Interviewer: How does a binder grip a site that combines greasy helices with an exposed strand edge and acidic side chains? The target is a halobacterial output domain-containing protein from Halobellus, and the binder is a nanobody.

Target sequence: MEYSPRPETVSGAVVSAVADAEDVSPLELTPLASVLDPDALDALFASDSMAIEEVRFDYEGYTVVIDDNRDVTLLE

Starting nanobody: QVQLVESGGGLVQAGGSLRLSCAASGRTISDLIIGWFRQAPGKEREIVGAINLKPNIEYYADSVRGRVTISRDYAQNTVYLQMNSLKPEDTAVYYCAASLDVDTLIPLGPSEYDYWGQGTQVTVSS

Predicted starting complex, target first:
């Protein structure tokens, strides 16, 4: 079984970034679904005609910032 | 069934600040997605930023990144657009708009918004 470290979705990237920052398994985090709809978040970034330059929300005590390259930055 | 009224526009020198207000009636802002749009002369209407209070998510356009913040006052049922470090290219009519589409976190296109204010002019002089 091969392990893939790269998340395929924005929502997966968010959970992975926070789990890494907290040095815990993603299973130990508050579920992202309790904060927002992860599928809707992924859909925002799926359209090539979208004008999203930055999206922000609070999760696990961080301000999560997602840019137009789908890079996730965590601000305390 | 939803009415939106913008205020706070005016003439300001480059580098200055303005706070725009979007007063909503007919529905609580906690049930709305509020988008701020602008239209400069000869340009298409473009989104500046938006807020969805459930799930508490904010969007900002790259053209204003780092210079604008959206906030709200539930008691006055009002959303604000704070604009700092204003530039002449920010000159435009600014609109607030509302959507009830619960299937979209932040609609980005003007056609996704059902209710619109009358607009308020912002003019930034050099």
């Amino acid at each position: 079984m091969e392990y893939s470290p790269r998340p395929e979705t924005v929502s997966g990237a968010v959970v992975s970034a926070v789990a890494d920052a907290e040095d815990v398994s993603p299973l130990e985090l508050t579920p992202l679904a309790s904060v927002l709809d992860p599928d809707a978040l992924d859909a925002l970034f799926a359209s090539d005609s979208m004008a999203i330059e930055e999206v922000r929300f609070d999760y696990e005590g961080y301000t999560v910032v997602i840019d137009d390259n789908r890079d996730v930055t965590l601000l305390e | 069934q939803v009415q939106l009224v913008e205020s706070g526009g005016g003439l300001v020198q480059a580098g200055g600040s303005l706070r725009l207000s979007c007063a909503a009636s007919g529905r609580t802002i906690s049930d709305l997605i509020i988008g701020w749009f602008r239209q400069a002369p000869g340009k298409e209407r473009e989104i500046v930023g938006a807020i969805n209070l459930k799930p508490n998510i904010e969007y900002y356009a790259d053209s204003v990144r780092g210079r604008v913040t959206i906030s709200r006052d539930y008691a006055q049922n009002t959303v604000y657009l704070q604009m700092n470090s204003l530039k002449p290219e920010d000159t435009a009519v600014y609109y607030c708009a509302a959507s009830l589409d619960v299937d979209t976190l932040i609609p980005l296109g003007p056609s996704e918004y059902d209710y619109w204010g009358q607009g308020t002019q912002v003019t930034v002089s050099s």

Designer: Initially, the nanobody's CDR2 loop and adjoining framework pair with the strand, while CDR3 reaches the helices. Numbering is sequential along each chain. Every structure and outcome here is computed, with nothing measured in a lab.

Interviewer: Each mutant edits the best nanobody so far, the parent sequence. Assume Y to E at position 59, in CDR2. Is binding predicted to drop?

Designer: Yes, sharply, leaving no reliable pose. The tyrosine rests against target I52 and hydrogen-bonds to the backbone of A51. Glutamate may suffer from bringing negative charge near the target's E53 and E54.

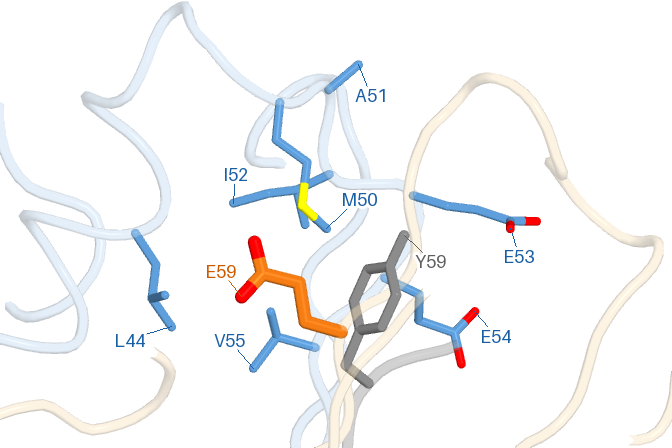
Y to E at position 59 near target A51, I52 and E54, with the old side chain gray, the new one orange and target residues blue. Dashes in these pictures mark polar contacts in a single prediction; the description keeps to bonds found in a majority of the models.

Interviewer: Claim: N to G at position 56, in CDR2, leaves predicted binding about equal. True or false?

Designer: False; it's predicted to bind better, and becomes the parent sequence. Both residues only graze target R56 and F57, and binder P55 loosens against target L36. The contacts don't explain the gain, though glycine may ease the loop's turn.

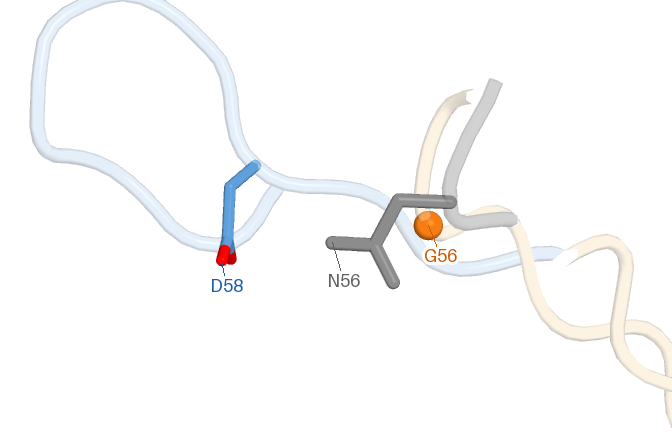
N to G at position 56, with target D58.

Interviewer: Suppose we swap in Y to K at position 59 and L to V at position 105, in CDR3. An upgrade?

Designer: No, a large predicted downgrade, with no dependable pose. In the parent sequence, Y59 touches target I52, and L105 touches A40 and L41. Either the charge or the shorter side chain could spoil that nonpolar packing.

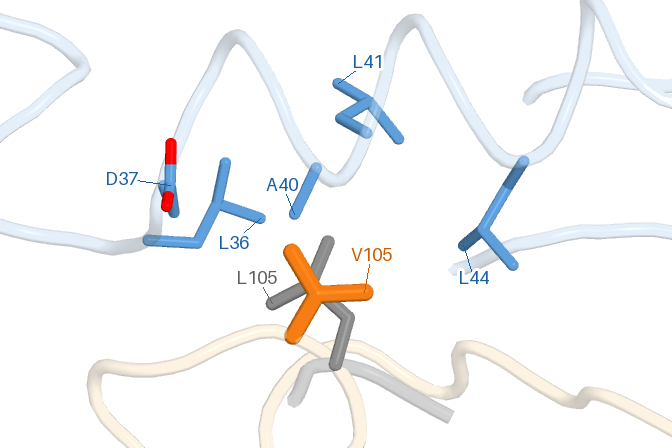
L to V at position 105, with target L36, A40 and L41.

Interviewer: I'm tempted to skip the mutant with P to M at position 55, E to D at 58 and L to F at 108. Would I miss a better binder?

Designer: No, predicted binding declines steeply, and the placement becomes uncertain. Originally, P55 skims target V35 and L36, E58 pairs backbones with R56, and L108 meets L44. Aspartate suits strands less well than glutamate, but no edit can be singled out.

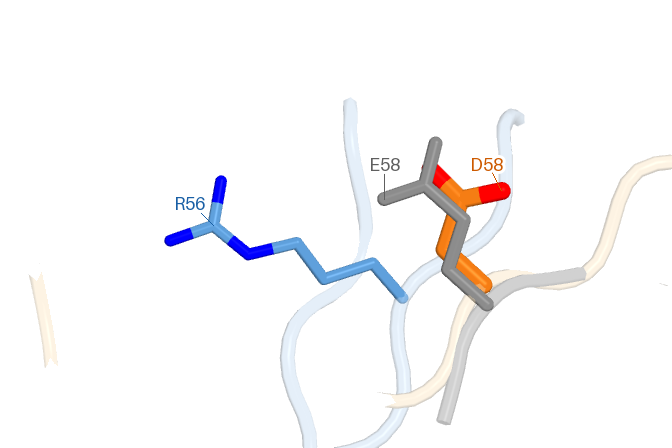
E to D at position 58, with target R56.

Interviewer: Estimate whether Y to V at position 59, with L to Y at 105, improves, impairs or maintains binding.

Designer: It likely impairs it. Valine keeps target I52 and adds V55, but tyrosine keeps only A40, losing L41. Binder I57 also shifts from target V55 to L36. Poorer helix packing may outweigh a new salt bridge between binder R65 and target E53.

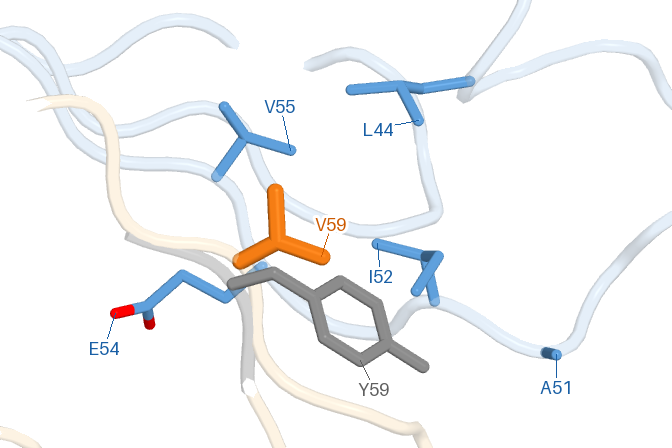
Y to V at position 59, with target I52 and V55.

Interviewer: What do I to F at position 57 and P to A at 107 do to the complex?

Designer: They strengthen it greatly in the prediction, and both carry forward. Isoleucine reaches only target V55 and F57. The larger ring also reaches L36, L41 and L44, spanning strand and helices, while binder L105 gains target L36. Position 107 makes no lasting contact either way, so the ring is the likelier cause, though it isn't isolated here.

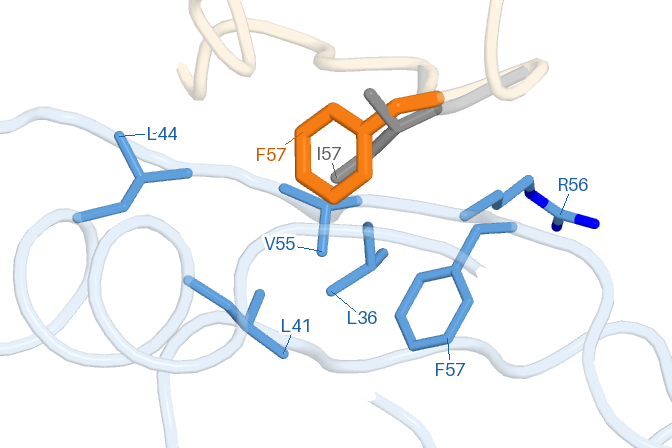
I to F at position 57, with target L36, L41, L44, V55 and F57.

Interviewer: Assume P to I at position 55. Is binding predicted to drop?

Designer: No, it's predicted to rise, so the edit stays. Proline brushes target V35, and isoleucine brushes V35 and L36. Such light contact explains little; releasing proline's backbone constraint may help.

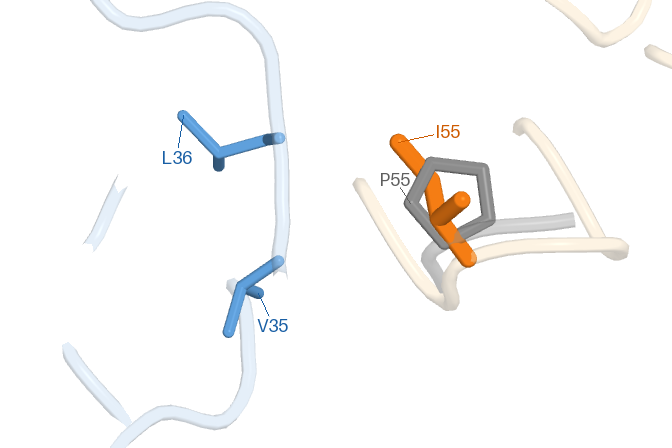
P to I at position 55, with target V35 and L36.

Interviewer: Claim: Y to S at position 59, L to W at 108 and G to R at 109 together leave binding about equal. True or false?

Designer: False; predicted binding improves, and all three join the parent sequence. Leucine only skims target L44, whereas tryptophan lies against M50 and I52 and hydrogen-bonds to M50's backbone. Serine surrenders tyrosine's bond to target A51 and its packing with I52 and V55. Position 109 has no stable contact before or after. Perhaps serine makes room for tryptophan, but the credit can't be divided.

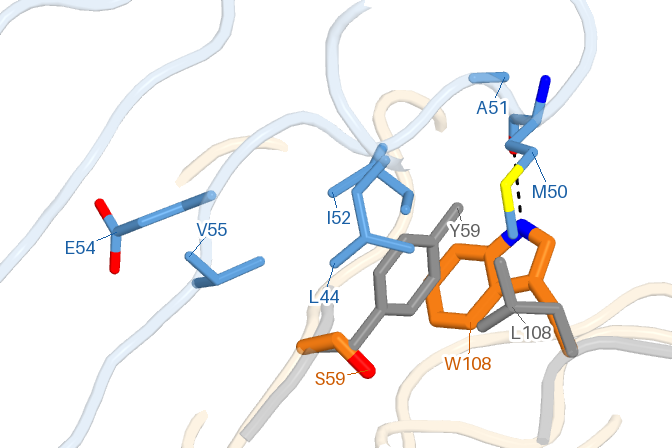
Y to S at position 59 and L to W at 108, with target M50, A51, I52 and V55.

Interviewer: Suppose we swap in F to G at position 57 and L to V at 105. An upgrade?

Designer: No, a severe predicted downgrade, without a credible pose. Both original side chains cover target L36, L41 and L44, so shrinking them together probably hollows out the hydrophobic core of the interface.

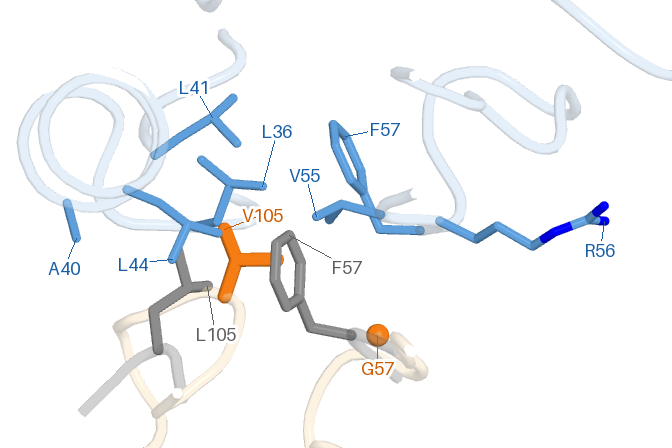
F to G at position 57 and L to V at 105, with target L36, L41, L44 and V55.

Interviewer: I'm tempted to skip F to V at position 57 with L to V at 105. Would I miss a better binder?

Designer: No, predicted binding declines. V57 retains only target F57, while V105 loses L36 but keeps A40, L41 and L44. The loss is milder than with glycine at 57, suggesting that even a small hydrophobic side chain helps there.

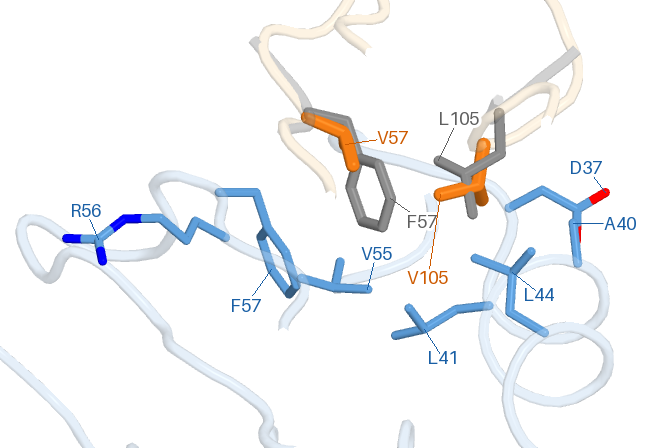
F to V at position 57 and L to V at 105, with target A40, L41, L44 and F57.

Interviewer: Estimate the effect of F to L at position 57 alone.

Designer: It likely impairs binding. Leucine keeps target V55 and F57 but loses L36, L41 and L44, and binder E58 no longer leans on target R56. This isolates the position: hydrophobicity apparently needs the ring's reach too.

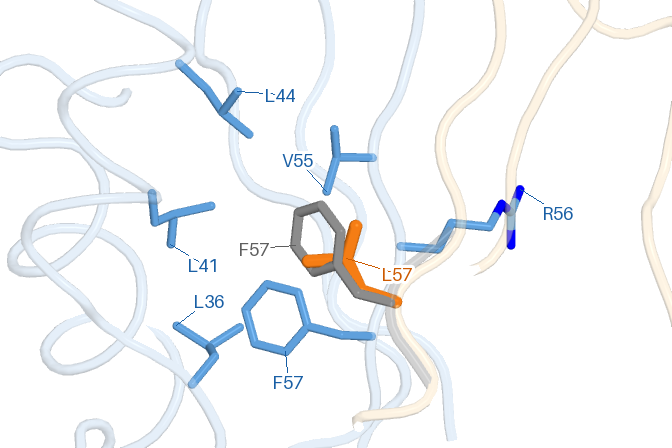
F to L at position 57, with target L36, L41, L44, V55 and F57.

Interviewer: What do E to W at position 58 and L to F at 105 do to the complex?

Designer: They weaken it greatly in the prediction. W58 keeps the backbone bond with target R56 and adds contact with F57 and T63. But F105 loses target L44, as does binder I106, and binder W108 lets go of M50. The added bulk may displace CDR3, though either edit could be responsible.

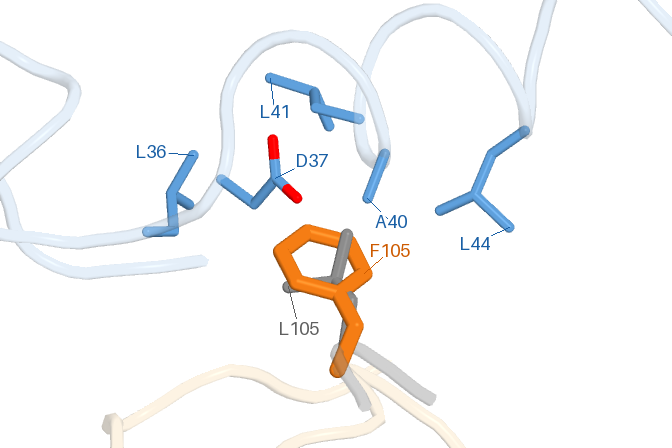
L to F at position 105, with target L36, A40, L41 and L44.

Interviewer: Assume F to L at position 57, L to I at 105 and I to N at 106. Is binding predicted to drop?

Designer: Yes, it's predicted to drop. L57 again misses target L36, L41 and L44, I105 loses L36, and the polar N106 keeps L44 but loses M50. Since leucine at 57 is unfavorable alone, the other edits' cost is unclear.

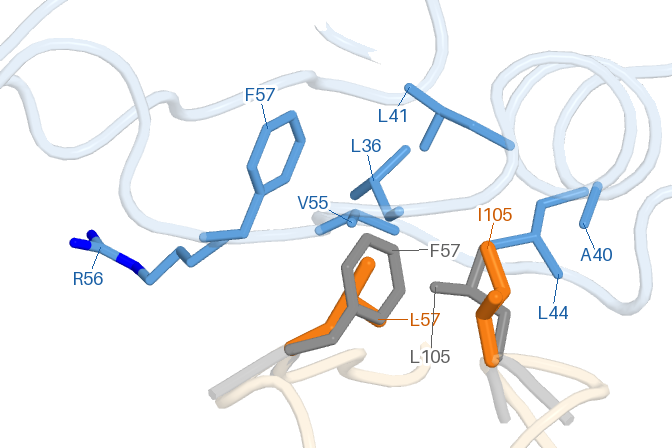
F to L at position 57 and L to I at 105, with target L36, L41, L44 and V55.

Interviewer: Claim: L to N at position 105 with W to F at 108 leaves binding about equal. True or false?

Designer: False; it's predicted to bind far worse. Asparagine leaves the target's hydrophobic patch to bond with the backbone of D37. F108 touches target L44 and I52 but loses M50, lacking tryptophan's hydrogen-bond donor. The new polar bond seemingly can't repay those losses.

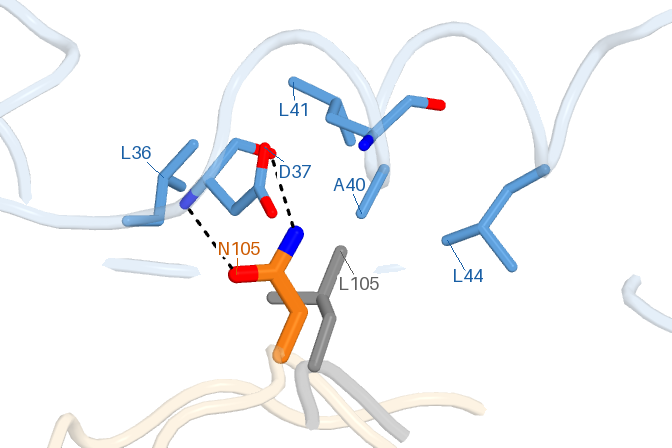
L to N at position 105, with target L36, D37, A40, L41 and L44.

Interviewer: Suppose we swap in I to V at position 55. An upgrade?

Designer: No, more of a wash in the prediction, so isoleucine stays. Both lightly touch target V35 and L36. Binder L105 loses contact with target L36 and L44 without evident cost, so individual contacts shouldn't be overread.

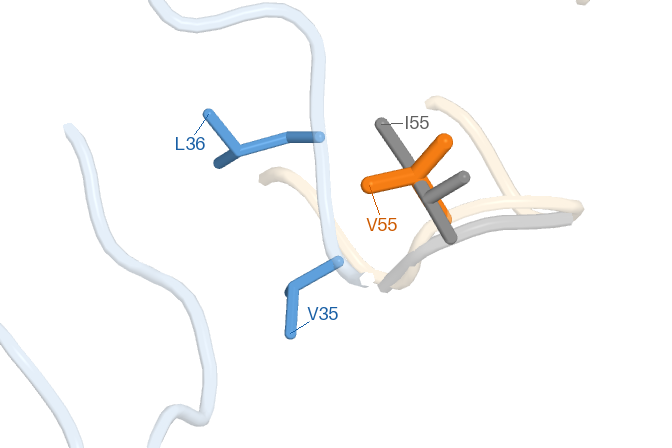
I to V at position 55, with target V35 and L36.

Interviewer: I'm tempted to skip F to N at position 57. Would I miss a better binder?

Designer: No, predicted binding falls steeply, and no trustworthy pose remains. A small polar amide is presumably a poor substitute for a ring nestled among target L36, L41, L44, V55 and F57.

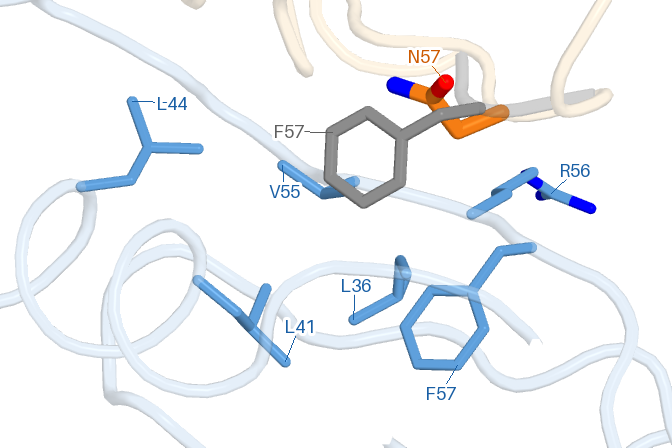
F to N at position 57, with target L36, L41, L44, V55 and F57.

Interviewer: Which design comes out best overall?

Designer: The one carrying I55, G56, F57, S59, A107, W108 and R109. It has a confidently modelled interface and is predicted to bind far better than the start.

Final nanobody: QVQLVESGGGLVQAGGSLRLSCAASGRTISDLIIGWFRQAPGKEREIVGAINLKIGFESYADSVRGRVTISRDYAQNTVYLQMNSLKPEDTAVYYCAASLDVDTLIAWRPSEYDYWGQGTQVTVSS

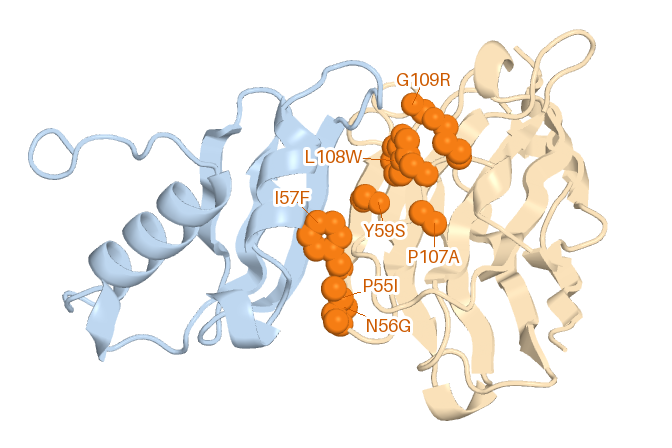
The final complex, with the target pale blue, the binder pale orange and side chains that differ from the start as orange spheres.

Interviewer: So what does this target want from a binder?

Designer: The predictions favor a hydrophobic core beside paired backbones. The clearest preference is phenylalanine at binder position 57, bridging the target's helices and strand. They also favor L105 and I106 over the neighboring greasy surface, and W108 against target M50 and I52, though those positions change only alongside others. Binder E58 and Y60 pair with the target's strand, and R65 forms salt bridges with its E53 and D68. At the rim, glycine suits binder position 56, and isoleucine or valine suits 55.

The predictions argue against smaller or polar residues at 57 and glutamate at 59. More tentatively, they disfavor lysine at 59 and aromatic or polar replacements for L105.